Engineer: The site presents a largely nonpolar helical face, bordered by aromatic loops and scattered charges. How does a small binder cover the greasy parts while accommodating the polar ones? The target is a replication protein A 14 kDa subunit-like protein from Centruroides, and the binder is a 93-residue minibinder.

Target sequence: MDGYSNQTTKYRINGTLLPQYQGKNVCLLGYVIQRDPNGMSFKLKASDNQIVVIQMKEPIQDSLEGLVEVQGTVTPRNSVLCDHYIEFPTDMASNFDANLYNEAVQLMARYPNYYITF

Starting binder: EFDFDGAIKFNLVIKDPDGELHLVLVKVDGDDIEVKIVDEDDDIDEDIIIKIAKKAIKYIKAMKDKFPLETIFDDDDDDGKYFVIYKFDDDDN

Co-folded model of the target and the binder:
């Protein structure tokens, strides 16, 4: 198949941008602050300090903590249905500047035509 | 070219020492580095952008197998701080 014609943009967002991206594929980076005991959801503190519910398709099997990037689809309830998540190593997480990242996300949202897509 | 294997494209967000943010699109094709300053009224020095872009490319190449496709780097330099929003074209995700 023509993979290049089927590529979907994953928009890097913060919590405040969620309502504008319903139904779209997003990347949401933040800190895990709470995890439901059944492993089917957790809460992520985004770079703008908004708390976002992450819904899992499968129960989380391992510990999940620290700085995490969630890739998924924004639901009509402004949660993110997780397709994939990546845990950052502690040394990268300790150097992460959330305020600068949030400034970068907000700047990029003003120029969507310059987004790099899959 | 409909299949753009081997080329790297990323957004570079630079926070200069004065605290101003600059958005730059970087395209790397082999040894060629092309930069595009998104805001045409932006007066950031292109030599500074190229210097930072080269550092960012080095990090991306060294780290791409270890980190997510949209890897973010925060590196302090006398030219300011910067963030790299790297995306590697991968259909597995």
């Amino acid at each position: 198949m023509d993979g290049y014609s089927n590529q979907t943009t994953k928009y890097r967002i913060n919590g405040t941008l969620l309502p504008q991206y319903q139904g779209k594929n997003v990347c949401l980076l933040g800190y895990v602050i709470q995890r439901d005991p059944n492993g089917m959801s957790f809460k992520l503190k985004a770079s703008d300090n908004q708390i976002v519910v992450i819904q899992m398709k499968e129960p989380i099997q391992d510990s999940l903590e620290g700085l995490v990037e969630v890739q998924g689809t924004v639901t009509p309830r402004n949660s993110v249905l997780c397709d994939h998540y990546i845990e950052f190593p502690t040394d990268m997480a300790s150097n992460f500047d959330a305020n600068l990242y949030n400034e970068a996300v907000q700047l990029m949202a003003r120029y969507p035509n310059y987004y790099i897509t899959f | 070219e409909f299949d753009f294997d081997g080329a790297i494209k990323f957004n570079l967000v630079i926070k200069d020492p004065d605290g101003e943010l600059h958005l730059v699109l970087v395209k790397v094709d082999g040894d060629d580095i092309e930069v595009k300053i998104v805001d045409e009224d932006d007066d950031i020095d292109e030599d500074i952008i190229i210097k930072i872009a080269k550092k960012a490319i080095k990090y991306i190449k060294a780290m791409k197998d270890k980190f997510p496709l949209e890897t973010i780097f925060d590196d302090d330099d006398d030219d300011g701080k910067y963030f790299v929003i790297y995306k590697f074209d991968d259909d597995d995700n």

Analyst: Every structure and binding effect here is predicted by computation, not measured. Mutations are all in the binder, and each round is compared with the incumbent, the best design so far.

Engineer: What does K15G do to the strength of the complex?

Analyst: It is predicted to weaken it greatly. K15, on the binder's first strand, lies against target L100 and forms a salt bridge with target E103. Glycine can do neither and may also loosen the strand. The complex can no longer be modelled reliably, so the starting design stays.

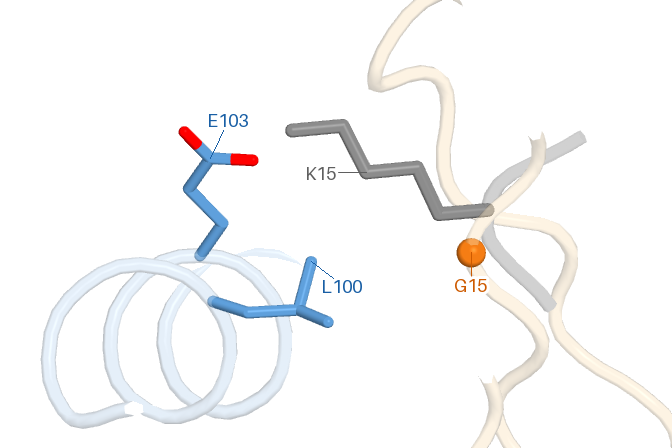
K15G near target L100 and E103, with the old side chain gray, the new one orange and target residues blue. Only one of the repeated predictions is pictured each time, with dashes for its possible hydrogen bonds; a bond that most other predictions lack is treated as absent in the text.

Engineer: True or false: with L21K, the binder no longer binds as well as the incumbent.

Analyst: True, it is predicted to bind less well. L21, on the second strand, rests against target E103. Lysine might seem a natural partner for that glutamate, but the variant has no trustworthy modelled placement, so contacts cannot explain the decline. Leucine stays.

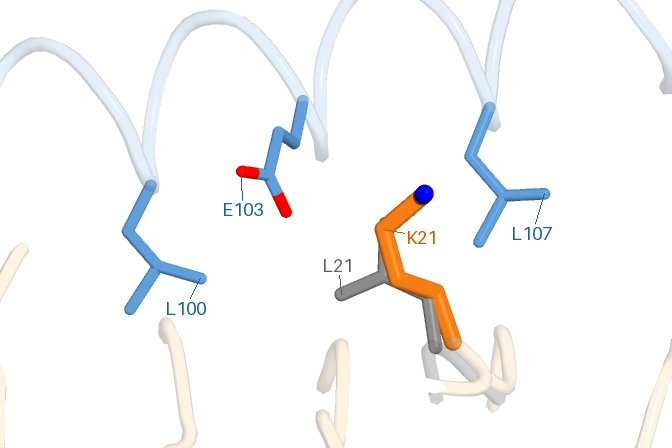
L21K with target L100, E103 and L107.

Engineer: Is F83V a neutral change as far as binding goes?

Analyst: No, it is predicted to be beneficial, and it enters the incumbent. From the fifth strand, valine meets the same target helix residues as phenylalanine: L100, Y101 and A104. The partners alone don't explain the gain, though a compact, beta-branched side chain may suit both the strand and the available space.

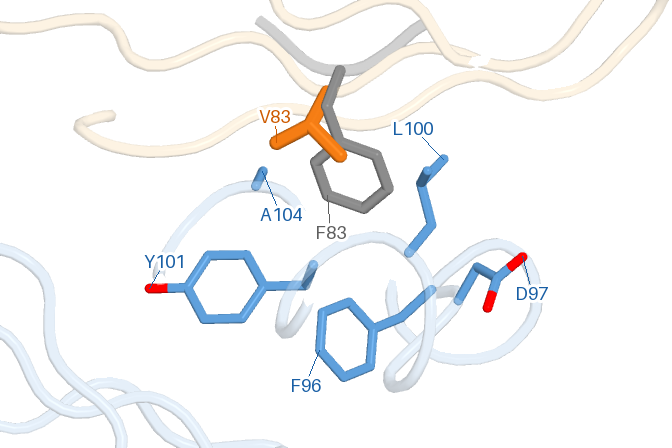
F83V with target F96, D97, L100, Y101 and A104.

Engineer: Does binding get worse or better with L25M+F67Y+D74T?

Analyst: Better, by prediction, and all three carry forward. M25 keeps leucine's contacts with target Y114 and F118, and the loop residue Y67 keeps phenylalanine's with target P89 and M92. On the fourth strand, D74 has no stable partner, whereas T74 hydrogen-bonds to the backbone of target N95 and D97 and nestles against F96, D97 and L100.

The binder also repositions. Its I72 reaches target Y101 and its K87 approaches the like-charged target K10, while its P68 and F73 lose contacts and its K81 loses a salt bridge to target D97. Threonine is a tempting explanation, but no mutation is isolated.

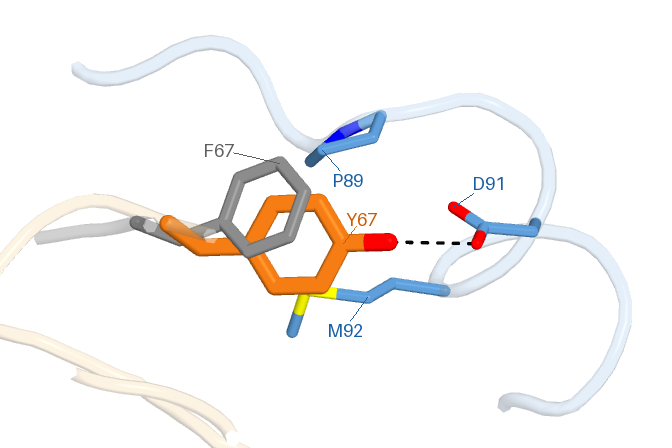
F67Y with target P89, D91 and M92, the old binder overlaid on the new pose.

Engineer: Predict the consequence of K87R for target engagement.

Analyst: Probably no change in engagement. K87, on the fifth strand, sits near target K10, and arginine only grazes that residue. The positive charge remains, which may be why little changes. The incumbent keeps lysine.

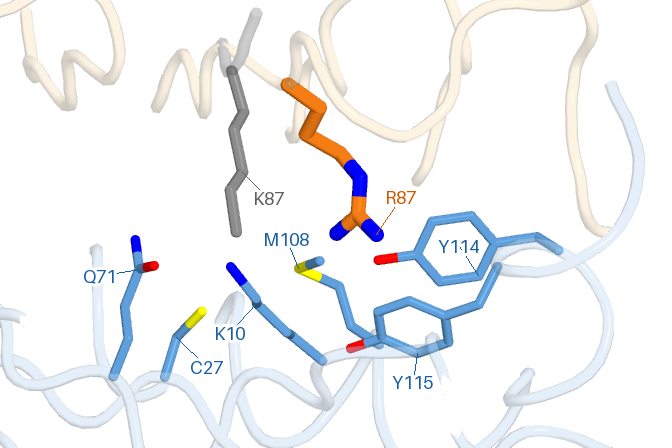
K87R with nearby target residues, including K10, M108 and Y114.

Engineer: If we introduced T74Q, should we expect the binder to improve?

Analyst: No, expect a decline. Glutamine still touches target F96 and D97 and bonds to the D97 backbone, but gives up the N95 hydrogen bond and the L100 contact. A new contact between binder M25 and target T117 evidently doesn't compensate. Threonine stays, its short reach apparently better matched to this loop.

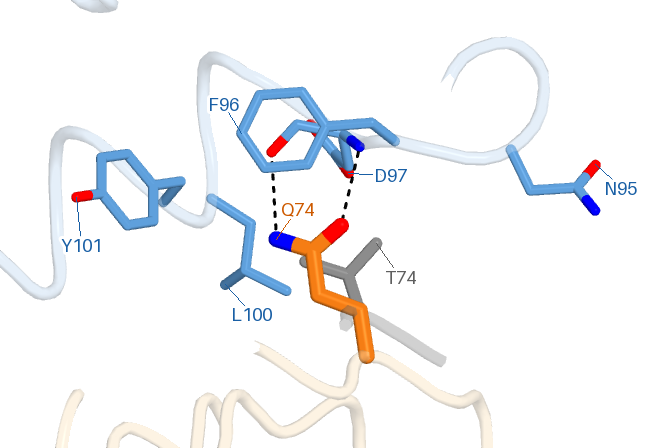
T74Q with target N95, F96, D97, L100 and Y101.

Engineer: What does H22Y+K36F+T74K do to the strength of the complex?

Analyst: It weakens it in the prediction, so none is kept. Position 22 still only brushes target L107, and F36 lies against target F118 as lysine does. K74 touches just target D97, without threonine's backbone hydrogen bonds. Binder N11 gains a bond to the target Y114 backbone, while binder L23 loses target M108. The losses at 74 echo the glutamine result, though the other mutations may contribute.

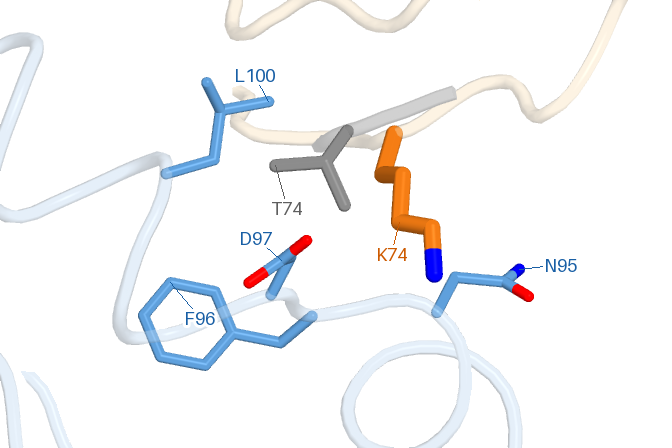
T74K with target N95, F96, D97 and L100.

Engineer: True or false: with I72V, the binder falls behind the incumbent.

Analyst: False, it is predicted to bind about as well. I72, on the fourth strand, touches target R12, F96 and Y101. The shorter valine retains only Y101, suggesting that the other contacts are dispensable here. With no gain, isoleucine stays.

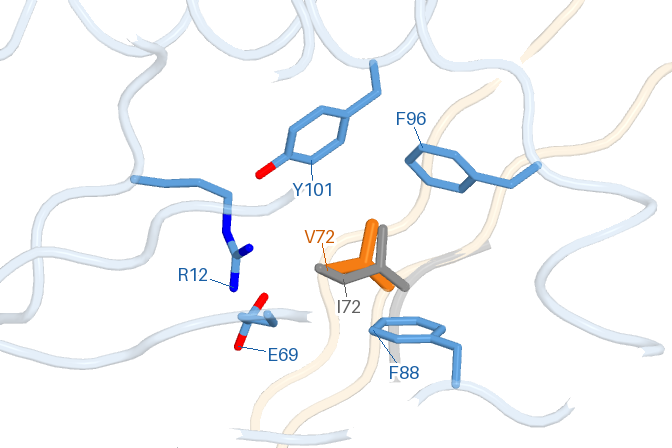
I72V with target R12, E69, F88, F96 and Y101.

Engineer: Is V38E+I72L+K81E neutral for binding?

Analyst: No, it is predicted to be detrimental, and the incumbent stands. The loop residue E38 keeps valine's contacts with target Y111 and Y114 but puts a charge against their rings. L72 leaves isoleucine's partners and merely skims target M92. E81 presses closer to target L100 than lysine does, yet brings negative charge near target D97. Binder L23 also loses target M108. Any of these could hurt.

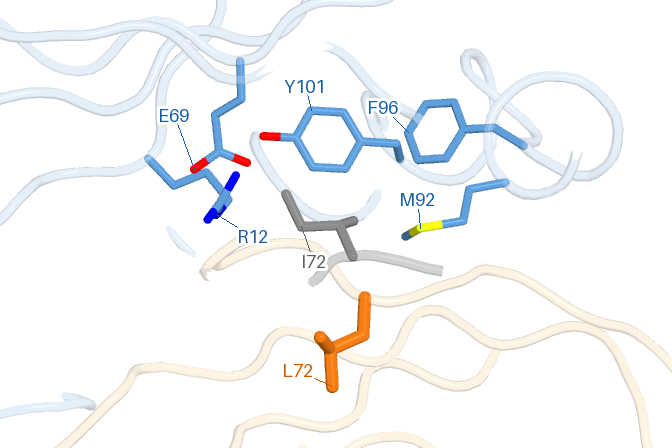
I72L with target R12, E69, M92, F96 and Y101.

Engineer: Does binding get worse or better with I72F?

Analyst: Worse, most likely, so isoleucine remains. The ring meets target M92 instead of R12, F96 and Y101, and binder T74 loses target F96. Isoleucine and valine both reach Y101, while leucine and phenylalanine do not, suggesting that this spot suits a beta-branched shape.

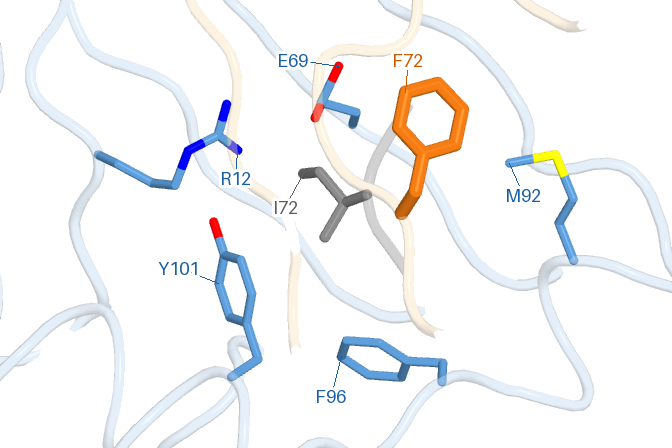
I72F with target R12, E69, M92, F96 and Y101.

Engineer: Predict the consequence of K27L+E70L+Y82E for target engagement.

Analyst: Probably much weaker engagement, and all are dropped. L27 loses lysine's contact with target F118. The loop residue E70 has a salt bridge to target R12 and touches I86, though it sits near the negative target E69; leucine exchanges all that for target F88. Y82 only grazes target L100, while E82 brings a like charge near target D97. The binder moves, and its T74 loses the backbone hydrogen bonds and target F96. That disruption may matter, but its source isn't isolated.

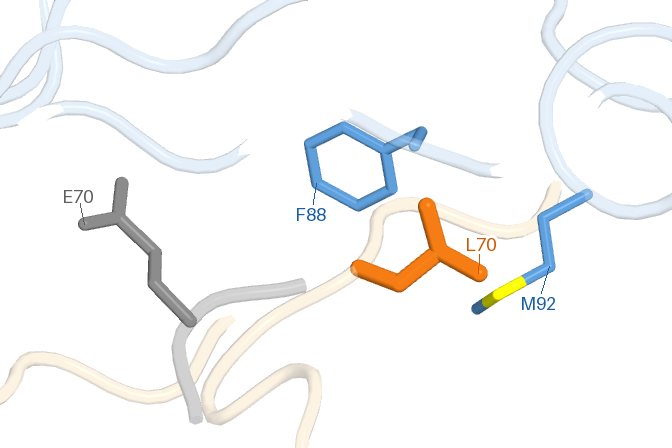
E70L with target F88 and M92, the old binder overlaid on the new pose.

Engineer: If we introduced E70I alone, should we expect the binder to improve?

Analyst: Yes, improvement is expected, and this becomes the incumbent. Isoleucine gives up the salt bridge to target R12 but settles against target F88, P89 and M92. Binder T71 now hydrogen-bonds to that arginine, although binder T74 loses target L100. Covering nonpolar surface and removing the repulsion from target E69 plausibly outweigh the lost ion pair. It also cautions against blaming the preceding decline simply on losing glutamate.

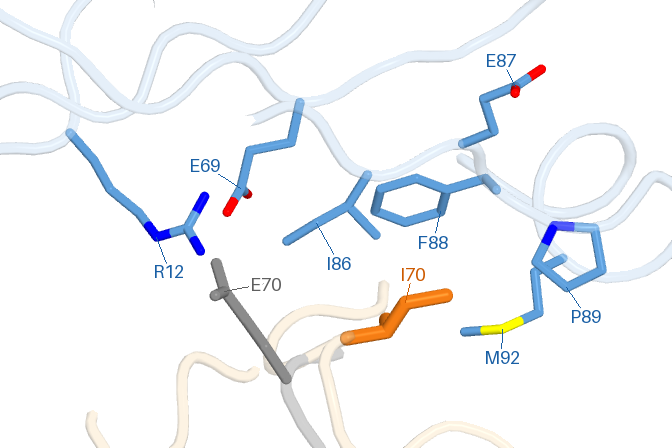
E70I with nearby target residues, including R12, E69, F88, P89 and M92.

Engineer: What does H22L do to the strength of the complex?

Analyst: It is predicted to weaken it, so histidine stays. Both side chains make only glancing contact with target L107 from the second strand, and the interface offers no explanation.

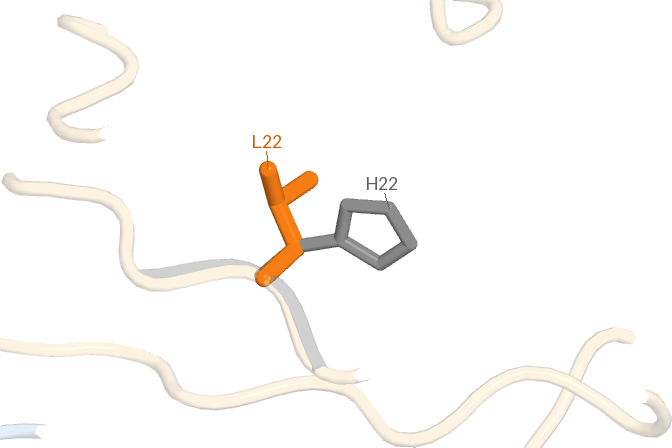
H22L, with no target residue close enough to draw.

Engineer: True or false: with Y59M+Y67M+L69W, the binder no longer binds as well.

Analyst: False, predicted binding is about the same, and the incumbent is unchanged. M59, in the binder's helix, loses tyrosine's faint contact with target M92. M67 still covers target P89 and M92, W69 takes over leucine's contact with target I86, and binder K81 regains its salt bridge to target D97. The loop seems to accept different hydrophobic shapes, although opposing effects could cancel.

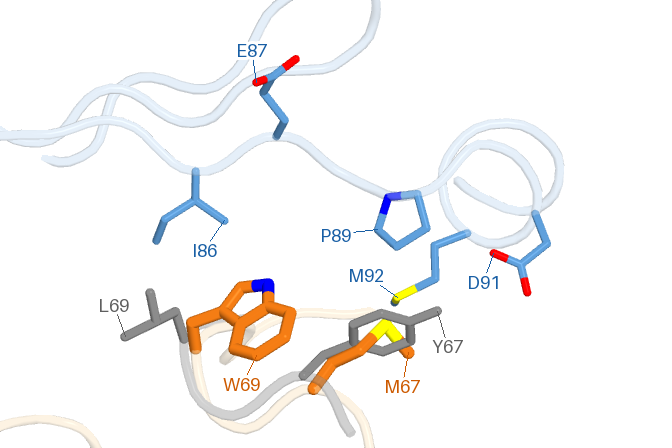
Y67M and L69W with target I86, E87, P89, D91 and M92.

Engineer: Is V35Y a neutral change?

Analyst: Yes, predicted to be neutral. Neither side chain at this third-strand position holds a lasting contact with the target, so the added ring apparently has little to offer. Valine stays.

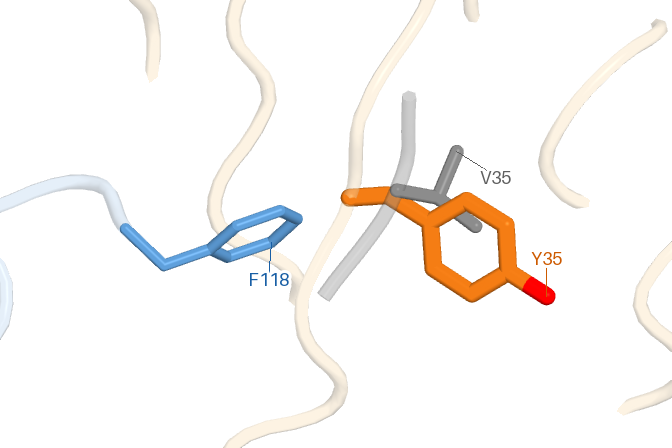
V35Y with target F118.

Engineer: Does binding get worse or better with K15A?

Analyst: Far worse, most likely, so lysine stays. Alanine reaches neither target L100 nor E103, and the salt bridge disappears. Since alanine and glycine both fare badly, glycine's flexibility is unlikely to be the whole story. Lysine's long hydrocarbon stem and charged tip look like the common loss.

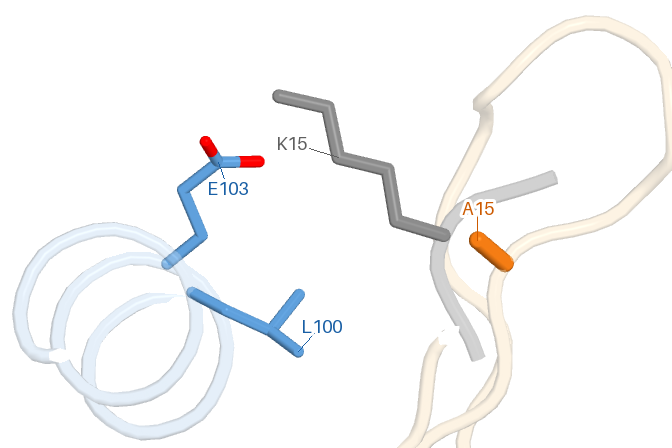
K15A with target L100 and E103.

Engineer: Predict the consequence of L23V+Y67Q+I70T for target engagement.

Analyst: Probably far weaker engagement, and none carries forward. On the second strand, V23 keeps target L107 but loses leucine's M108 and Y111 contacts. Q67 leaves target P89 and M92 for I86. T70 only brushes target M92, giving up F88 and P89. As the binder resettles, its L21 gains target L107, but its L69 loses target I86 and its T71 loses the bond to target R12. Thinning hydrophobic coverage in separate regions is a plausible cause, though the shares cannot be separated.

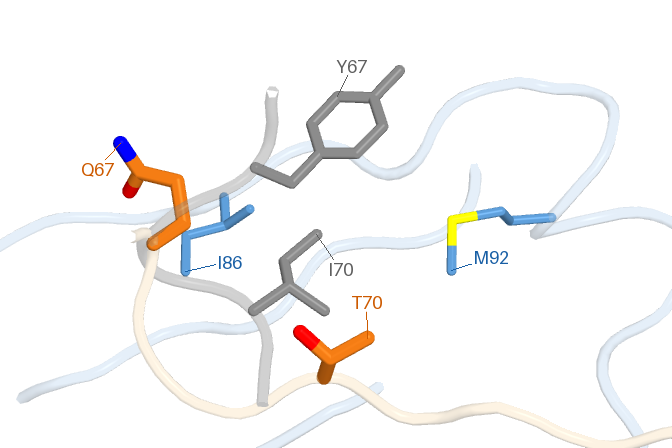
I70T and Y67Q with target I86 and M92, the old binder overlaid on the new pose.

Engineer: Which design comes out best overall?

Analyst: The one carrying L25M+F67Y+E70I+D74T+F83V. It is predicted to bind far better than the start, with a confidently modelled interface.

Final binder: EFDFDGAIKFNLVIKDPDGELHLVMVKVDGDDIEVKIVDEDDDIDEDIIIKIAKKAIKYIKAMKDKYPLITIFTDDDDDGKYVVIYKFDDDDN

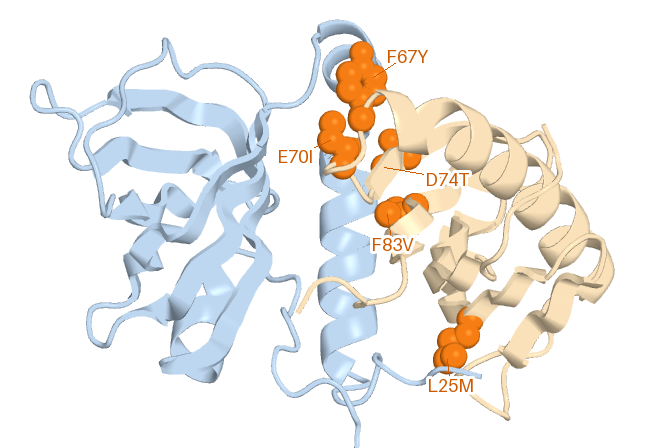
The final complex, with the target pale blue, the binder pale orange and side chains that differ from the start as orange spheres.

Engineer: So what does this target want from a binder?

Analyst: Along the target helix, the predictions favor binder lysine at 15, spanning L100 and E103, leucine at 21 beside E103, and compact valine at 83 against L100, Y101 and A104. Binder V13, L23 and I85 extend the nonpolar cover over target M108 and its neighbors.

Around target F88, P89 and M92, they favor isoleucine at binder position 70 and appear to suit a sizeable hydrophobic side chain at 67, with binder T71 supplying a polar partner for target R12. Binder position 72 suits isoleucine or valine against target Y101, and 74 suits threonine, bonded to the backbone of target N95 and D97.

They argue against truncating binder K15, or putting lysine at 21, leucine at 22, phenylalanine at 72 or a long polar side chain at 74. Acids near target D97 and polar replacements at both 67 and 70 also look unfavorable, though that evidence comes only from combined mutations.